# Swapping residues in an antibody against a PRC-barrel protein

The target is a PRC-barrel domain-containing protein from Hymenobacter.

Target sequence: MPEYKDLAVGEAVYYPFEKAVGLIYETYTFVDGPDHRPGVSLLLSDGRNVGGFNAEEADLYLVPLGDTGLRYEFADVGQLASDYRRGVFAEAFHNAHVLHLSRTLASAPQR

Starting antibody Fv, with each chain numbered sequentially: VH: QVQLVQSGAEVKKPGSSVKVSCKAFGGSIDDLTISWVRQAPGQGLEWMGRINLLFDFTNYAQKFQGRVTLIADKSTNTAYMELSSLRSEDTAVYYCAGTYNRGGELQVPIWGQGTMVTVSS VL: DIQMTQSPSSLSASVGDRVTITCRASQGISRMVAWYQQKPEKAPKSLIYAASRLQSGVPSRFSGSGSGTDFTLTISSLQPEDFATYYCQQYPSNPYTFGGGTKVEIK

Backbone model:
């Protein structure tokens, strides 16, 4: 059983500190000598690249929302920014917002 | 190994504006998010805002909203901070600090040397 | 905005002393706190990120701890080069506020 959120490229998250949905656009392994730390890279709906979250940080900070259907091959940050400006992520962000709203309504107290 | 070099000290009159530059060497400004932090004499560090040229976003601390403008220019590899309607309490050292746009879990800032701005009549 | 309340504002200590500096966030920020050292007329220097992880090249006498709202920077055995002002900073949420600083002075 994984001890942290099992996040993959194309999945959406909610980042509470910025009150924004985000997309996982890259998974990576950070290598620091013999150490290997898995992580994910996040693009927020307003185009901010928040940077990487290792598995522990992802578990602490990110609320998983589900698969958006996005399939993306990350090349470099310049291409990512160009793709964002061209609207490549627009449908995925819409799906992320829908997933977030559904999750929020499901958890609201009944009155 | 990116290095940030700031423009020289300035003396300004109240009501004027100042524009401090922060030029990147050994790497592209596109690889960085540039934050601006100031420090009044004998005081602590105060975060003012940040700019990312590549993703075209800017964030300002509410205290400076409407008075500060952050600009980045890829052709000169330089970021700028402009602060308008200067008052004596704006006398401070102004730092730029860069963090890489991609870097796993590390957000280690690279600091410029600081620019003293003195506002006096 | 998340406020960072740092204490004490200053302290006096001798070489070899153990020094403890605290920082409290106005809301939970998990472990997203950085610590900086600043010497007079110098830019700040990064010491710790993620509350407890030392930056490369930082001596092991520096340590950090905490999660949620309460964070601590500890210098286990103060050295002459450690007399400086120390700042915490939260970095999950804009604006990325600093604590008020702690000046560590020679007793």
């Amino acid at each position: 059983m994984p001890e942290y959120k099992d996040l993959a490229v194309g999945e959406a998250v909610y980042y509470p500190f910025e009150k924004a949905v985000g997309l996982i656009y890259e998974t990576y392994t950070f290598v620091d000598g013999p150490d290997h730390r898995p992580g994910v890279s996040l693009l927020l709906s307003d185009g901010r690249n928040v940077g990487g979250f290792n598995a522990e940080e992802a578990d602490l900070y990110l609320v998983p929302l589900g698969d958006t259907g996005l399939r993306y091959e990350f090349a470099d940050v310049g291409q990512l920014a160009s793709d964002y400006r061209r609207g490549v992520f627009a449908e995925a962000f819409h799906n992320a917002h829908v997933l977030h709203l559904s999750r929020t309504l499901a958890s609201a107290p009944q009155r | 190994q990116v290095q940030l070099v700031q423009s020289g000290a300035e003396v300004k009159k109240p009501g004027s504006s100042v524009k401090v530059s922060c030029k990147a060497f050994g790497g592209s400004i596109d690889d960085l998010t540039i934050s601006w932090v100031r420090q009044a004499p004998g005081q602590g560090l105060e975060w003012m805002g940040r700019i990312n040229l590549l993703f075209d976003f800017t964030n300002y601390a509410q205290k400076f909203q409407g008075r500060v403008t952050l600009i980045a220019d890829k052709s000169t590899n330089t970021a700028y901070m402009e602060l308008s309607s200067l008052r004596s309490e704006d006398t401070a050292v102004y730092y730029c600090a860069g963090t890489y746009n991609r870097g796993g879990e590390l957000q280690v800032p690279i600091w410029g040397q600081g620019t003293m701005v003195t506002v006096s009549s | 905005d998340i406020q960072m309340t740092q204490s004490p504002s200053s302290l006096s200590a001798s070489v070899g002393d153990r020094v403890t500096i605290t920082c409290r966030a106005s809301q939970g920020i998990s472990r997203m706190v950085a610590w900086y050292q600043q010497k007079p007329e110098k830019a700040p220097k990064s010491l710790i990120y993620a509350a407890s992880r030392l930056q490369s090249g930082v001596p092991s006498r520096f340590s950090g701890s905490g999660s949620g709202t309460d964070f601590t920077l500890t210098i286990s055995s103060l050295q002459p080069e450690d007399f400086a002002t120390y700042y915490c900073q939260q970095y999950p949420s804009n604006p990325y506020t600093f604590g008020g600083g702690t000046k560590v002075e020679i007793k």

None of these antibodies has been made or tested, so every structure and outcome is a prediction.

## 1. Heavy-chain R50H + light-chain S30A

Heavy-chain R50, in CDR-H2, holds its positive charge near another on target R48. Light-chain S30, in CDR-L1, rests against target Y61. The candidate ranks better than the starting design and becomes the parent sequence, on which further swaps are made.

Heavy-chain H50 has no stable target contact, while light-chain A30 touches target E57 as well as Y61. Nearby, light-chain R31 trades a salt bridge with target E56 for packing against E57. Relief of charge repulsion and a closer fit of CDR-L1 are both plausible reasons, but neither swap can be credited alone.

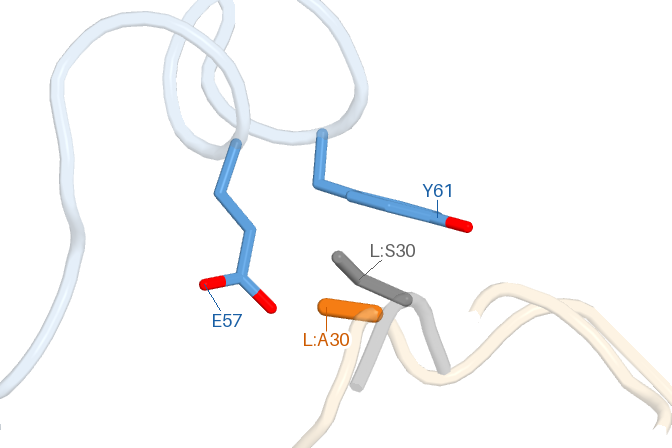
Light-chain S30A beside target E57 and Y61, with the old binder laid onto the new pose, the old side chain in gray, the new in orange and target residues in blue. The close-ups each come from a single predicted structure, whose polar contacts are dashed; some don't hold up in repeat predictions, and the text doesn't count them.

## 2. Light-chain I29L

Light-chain I29, in CDR-L1, only grazes target F17 and Y61. With leucine here the candidate ranks far worse, and the parent sequence keeps isoleucine.

The model cannot place this antibody reliably, so there are no new contacts to read. Leucine has the same volume as isoleucine but branches farther from the backbone, which may change how the residue supports its loop.

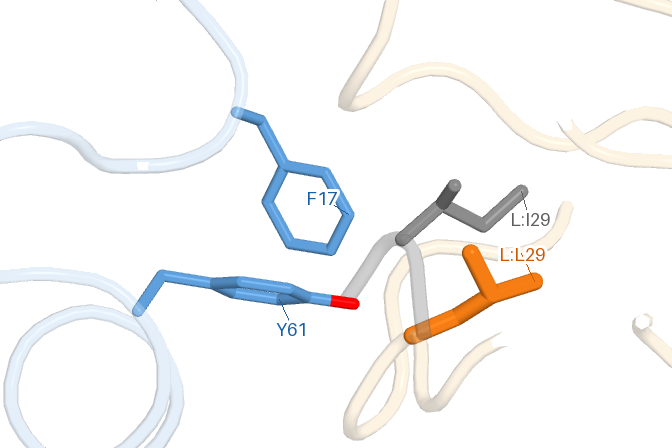
Light-chain I29L near target F17 and Y61.

## 3. Light-chain P92L

In CDR-L3, light-chain P92 lies against target F17 and hydrogen-bonds through its backbone to target Y15. The calculation strongly disfavors the swap, and proline stays.

No dependable binding geometry emerges. Proline's ring restricts the backbone, and it may hold this loop in the shape those contacts require. Leucine is also hydrophobic, but it is bulkier and gives no such restraint.

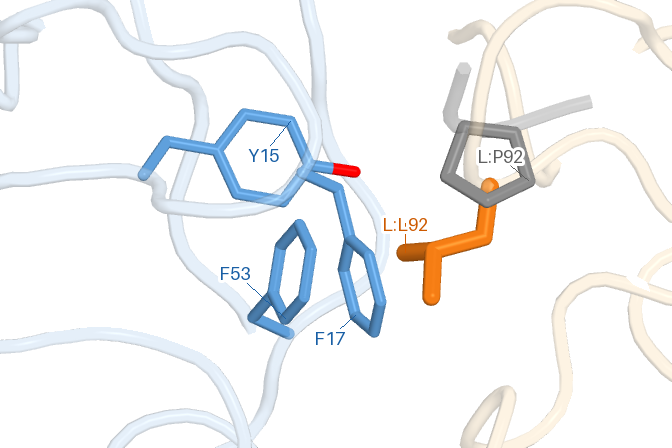
Light-chain P92L with target Y15, F17 and F53.

## 4. Heavy-chain F55L + light-chain Y96K

Heavy-chain F55, in CDR-H2, sits in a hydrophobic patch formed by target L43, G47, V77, L80 and A81. Light-chain Y96, in CDR-L3, hydrogen-bonds to target R48. By the model, this candidate is far less likely to bind, and both swaps are dropped.

Its position on the target is uncertain. Leucine may underfill the patch, and lysine would bring a positive charge toward target R48. Either effect, or both, could account for the loss.

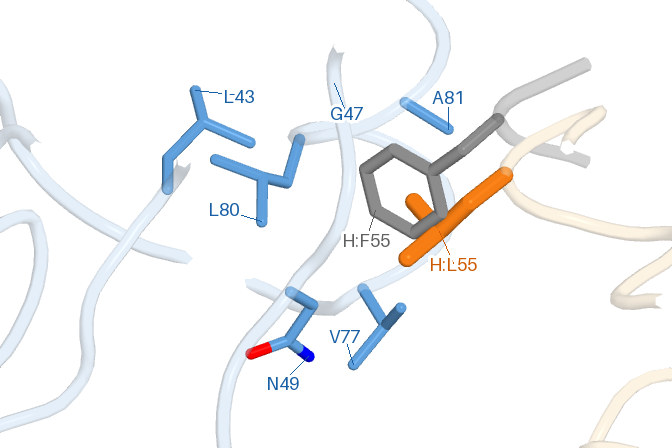
Heavy-chain F55L among target L43, G47, N49, V77, L80 and A81.

## 5. Heavy-chain L54F + light-chain G28A

Heavy-chain L54, in CDR-H2, meets a target helix, touching A81 and making a backbone hydrogen bond to R85. Light-chain G28, in CDR-L1, brushes target F17 and Y61. The candidate is predicted to bind more weakly, so the parent sequence stands.

Heavy-chain F54 touches target V77 and A81, but the hydrogen bond disappears and heavy-chain F55 loses its own contact with V77. Light-chain A28 only skims target F17. The new ring may crowd its neighbor, although the loss of glycine's flexibility could also contribute.

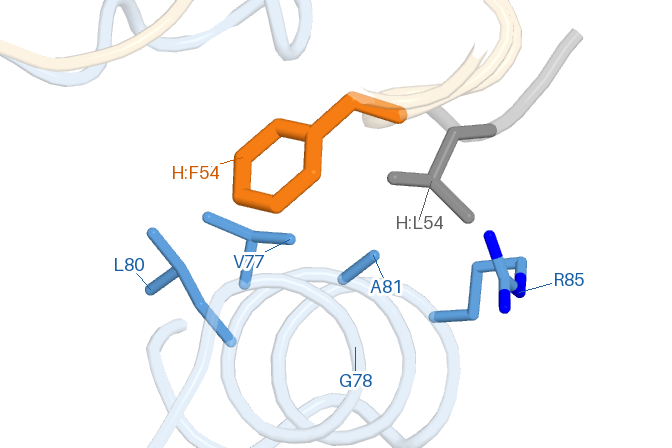
Heavy-chain L54F beside target V77, G78, L80, A81 and R85.

## 6. Heavy-chain Y100P

Heavy-chain Y100 lies in CDR-H3 and makes no lasting contact with the target. The calculation favors the swap, and P100 joins the parent sequence.

Proline makes no lasting contact either, so contacts do not explain the gain. One possibility is that it restricts CDR-H3 to a shape that suits the target.

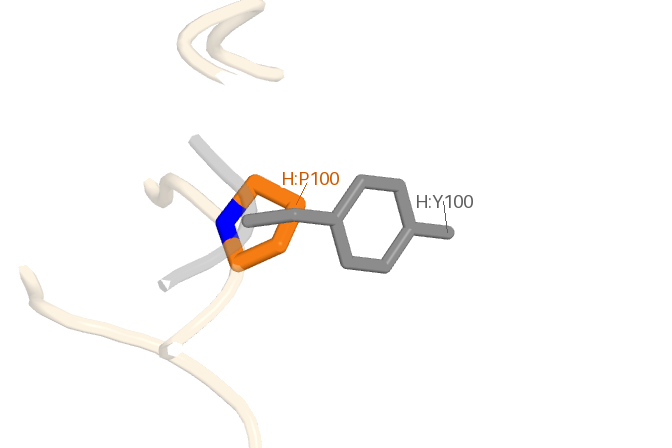
Heavy-chain Y100P, with no target residue near enough to be drawn.

## 7. Light-chain G28W + A30M

Both swaps enlarge small residues in CDR-L1. Light-chain G28 makes only glancing contact with target F17 and Y61, while light-chain A30 fits against target E57 and Y61. The candidate ranks far worse, and neither swap is kept.

Light-chain W28 now leans on target Y61, and light-chain M30 reaches target F53 and Y61. However, light-chain positions 30 and 31 both lose their packing against target E57. The added bulk may shift the loop, though the effects of the two swaps cannot be separated.

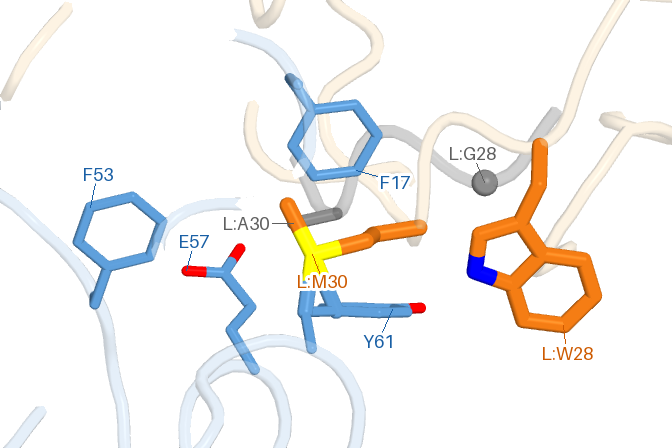
Light-chain G28W + A30M with target F17, F53, E57 and Y61.

## 8. Heavy-chain G103A

Heavy-chain G103, in CDR-H3, sits just within reach of target Y25, S41, N49 and V50. With alanine here, the antibody is predicted to bind more tightly, and the swap is carried forward.

Heavy-chain A103 nestles against target Y25 and F74. Its methyl group probably fills a small space beside these aromatic rings, and alanine may also steady a loop that glycine leaves flexible.

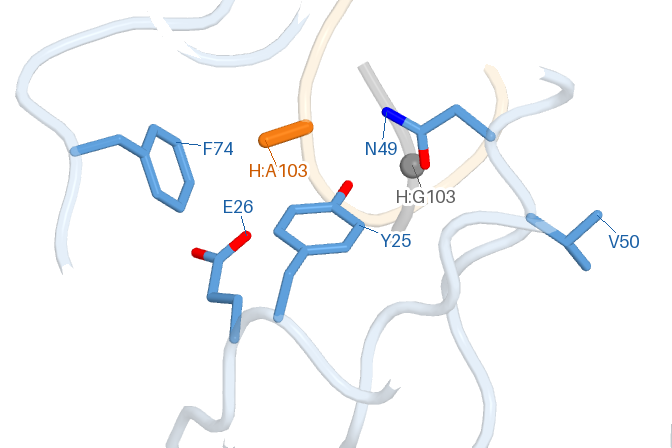
Heavy-chain G103A among target Y25, E26, N49, V50 and F74.

## 9. Light-chain S93Y

Light-chain S93, in CDR-L3, touches target F17 and hydrogen-bonds to its backbone. Tyrosine makes the candidate far less likely to bind, by the model, so serine remains.

The predicted complex is too uncertain to interpret. Both side chains carry a hydroxyl, but tyrosine holds it much farther out on a large ring, which probably cannot fit where serine approaches the target backbone.

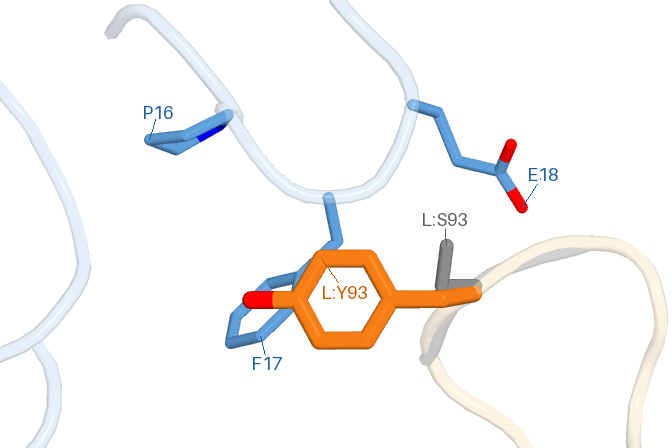
Light-chain S93Y laid onto the earlier design's pose, beside target P16, F17 and E18.

## 10. Heavy-chain L54D

This swap puts a negative charge at heavy-chain L54, which touches target A81 and bonds through its backbone to target R85. It is strongly disfavored by the calculation, and the parent sequence keeps leucine.

Heavy-chain D54 preserves both contacts but forms no salt bridge with target R85. Elsewhere, heavy-chain N101 gains a backbone hydrogen bond to target N49 and heavy-chain R102 a salt bridge with target E26, while heavy-chain A103 loses target F74. These changes do not readily explain so large a drop. A likely cost is stripping water from aspartate beside a hydrophobic patch.

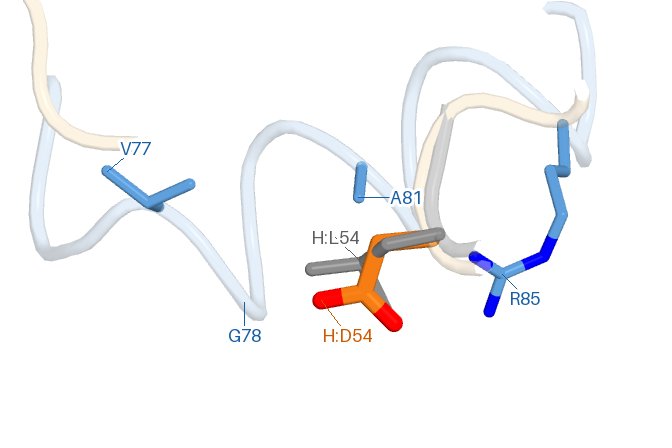
Heavy-chain L54D beside target V77, G78, A81 and R85.

## 11. Light-chain R31M

In the current parent sequence, light-chain R31 of CDR-L1 lies against target F30 and forms a salt bridge with target E57. Weaker binding is predicted for the methionine candidate, and arginine stays.

Light-chain M31 touches target G52 and E57 but has no charge to pair with the glutamate. The lost salt bridge is the likeliest reason, perhaps together with the lost contact with target F30.

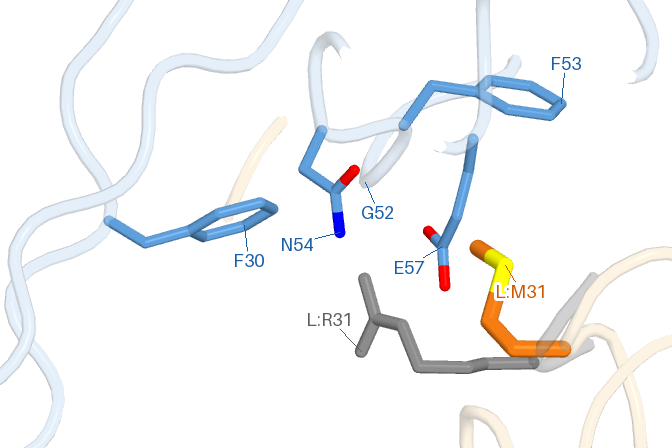
Light-chain R31M with target F30, G52, F53, N54 and E57.

## 12. Heavy-chain F55Y + light-chain I29A

Heavy-chain F55 occupies the patch of target L43, G47, V77, L80 and A81, while light-chain I29 lightly brushes target F17 and Y61. Together the swaps rank far worse, leaving the parent sequence unchanged.

The model finds no convincing placement. Tyrosine would bring a hydroxyl into nonpolar surroundings, and alanine may leave CDR-L1 poorly supported. Since light-chain I29L alone causes a large drop, this loss cannot simply be assigned to the tyrosine.

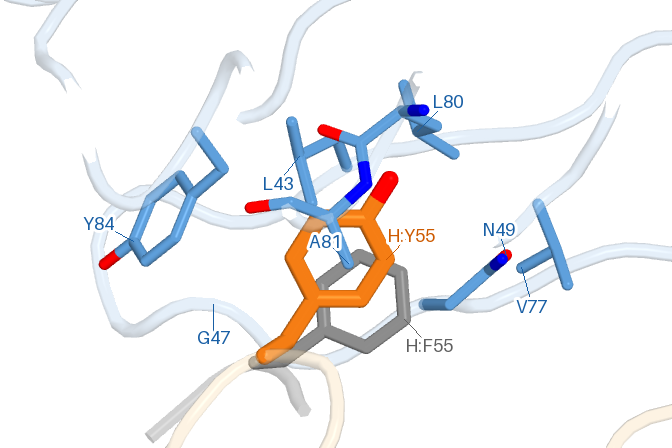
Heavy-chain F55Y laid onto the earlier design's pose, among target L43, G47, N49, V77, L80, A81 and Y84.

## 13. Heavy-chain R102M + light-chain P92Q

Heavy-chain R102, in CDR-H3, makes only marginal contact with target N49 and V77. Light-chain P92 rests on target F17, its backbone bonded to target Y15. The model rates the candidate far less likely to bind, and both swaps are discarded.

There is no trustworthy complex to inspect. The result agrees with light-chain P92L in suggesting that CDR-L3 depends on its proline, but the separate effect of heavy-chain R102M is unknown.

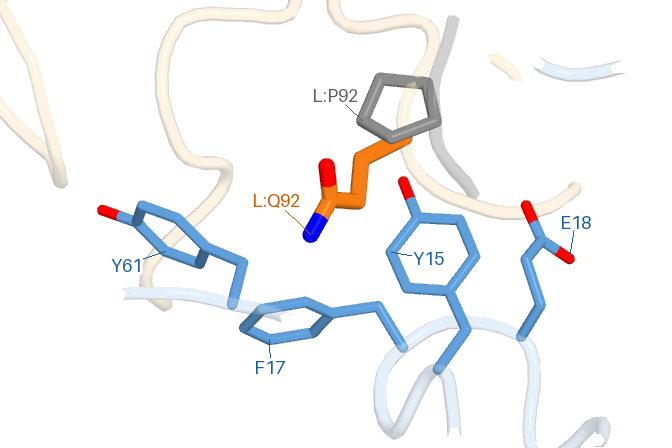
Light-chain P92Q near target Y15, F17, E18 and Y61.

## 14. Heavy-chain G104F

Heavy-chain G104, in CDR-H3, makes a backbone hydrogen bond to target Y25. The candidate ranks about the same as the parent sequence, which keeps glycine.

Heavy-chain F104 spreads across target Y28, F30, G51 and G52. Heavy-chain N101 also gains a backbone hydrogen bond to target N49, and heavy-chain R102 settles against target V77. In exchange, the bond to target Y25 goes, as does the contact between heavy-chain A103 and target F74. There appears to be room for a ring, with gains and losses roughly cancelling.

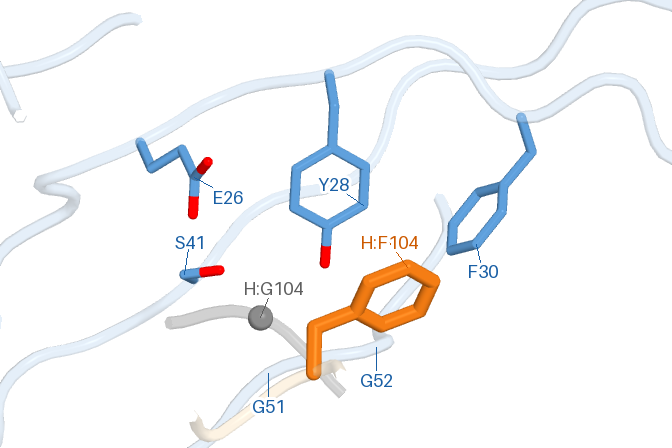
Heavy-chain G104F among target E26, Y28, F30, S41, G51 and G52.

## 15. Light-chain N94Y

Light-chain N94, in CDR-L3, hydrogen-bonds through its backbone to target E18. The calculation disfavors this swap, so asparagine is retained.

Light-chain Y94 keeps that bond and adds packing against target E18 and R48. Light-chain S93 gains a hydrogen bond to target E18, and light-chain R53 a salt bridge with target D32. However, light-chain Y96 loses its hydrogen bond to target E18, and light-chain A30 loses target E57. The ring may disturb an arrangement worth more than the contacts it adds.

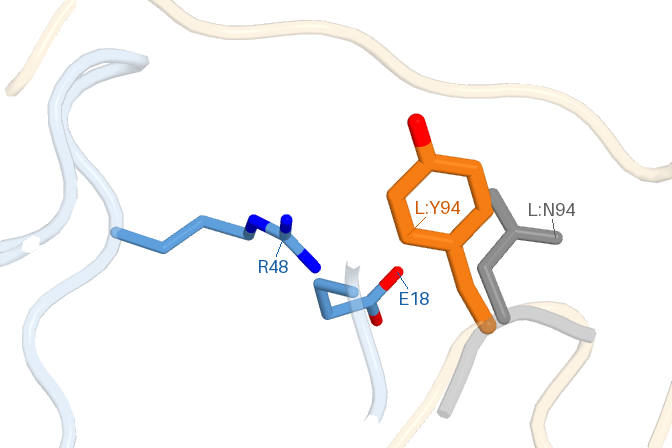
Light-chain N94Y beside target E18 and R48.

## What this target wants from a binder

The best design is candidate 8, which carries heavy-chain R50H + Y100P + G103A and light-chain S30A. It ranks far better than the starting design, and its interface is predicted with confidence.

Final sequence: VH: QVQLVQSGAEVKKPGSSVKVSCKAFGGSIDDLTISWVRQAPGQGLEWMGHINLLFDFTNYAQKFQGRVTLIADKSTNTAYMELSSLRSEDTAVYYCAGTPNRAGELQVPIWGQGTMVTVSS VL: DIQMTQSPSSLSASVGDRVTITCRASQGIARMVAWYQQKPEKAPKSLIYAASRLQSGVPSRFSGSGSGTDFTLTISSLQPEDFATYYCQQYPSNPYTFGGGTKVEIK

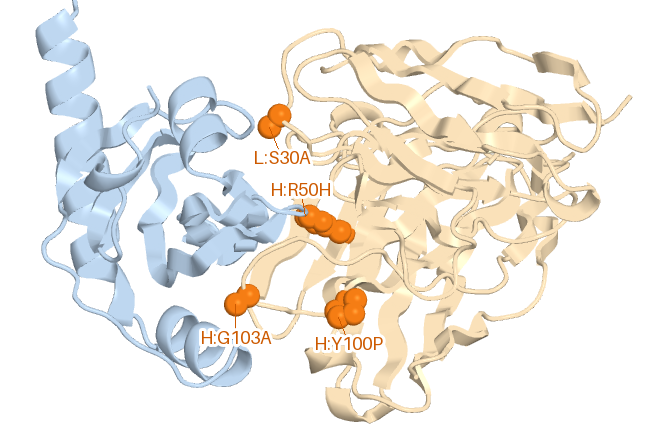
The whole final complex, with the target in pale blue, the binder in pale orange and the side chains that differ from the start as orange spheres.

On the heavy chain, the predictions favor hydrophobic L54 and F55 against the target patch around L43, V77, L80 and A81, although F55 is only ever changed alongside another residue. In CDR-H3 they favor a small nonpolar A103 against target Y25 and F74, and proline at position 100, perhaps for loop shape. Heavy-chain position 104 accepts either glycine or phenylalanine. Histidine at heavy-chain position 50, which removes an arginine near target R48, is favored together with light-chain S30A.

On the light chain, the predictions favor a small A30 against target E57 and Y61, a positive R31 to pair with E57, and isoleucine at position 29 despite its slight contact. They also favor keeping the compact light-chain P92, S93 and N94, which hydrogen-bond to target Y15, F17 and E18. Light-chain Y96 extends that network to target R48.

The predictions argue against a negative charge at heavy-chain position 54, losing the charge at light-chain position 31, replacing light-chain P92, and placing large rings at light-chain positions 93 and 94. Extra bulk at heavy-chain position 54 or light-chain positions 28 and 30 also looks unfavorable, though that evidence comes only from paired swaps.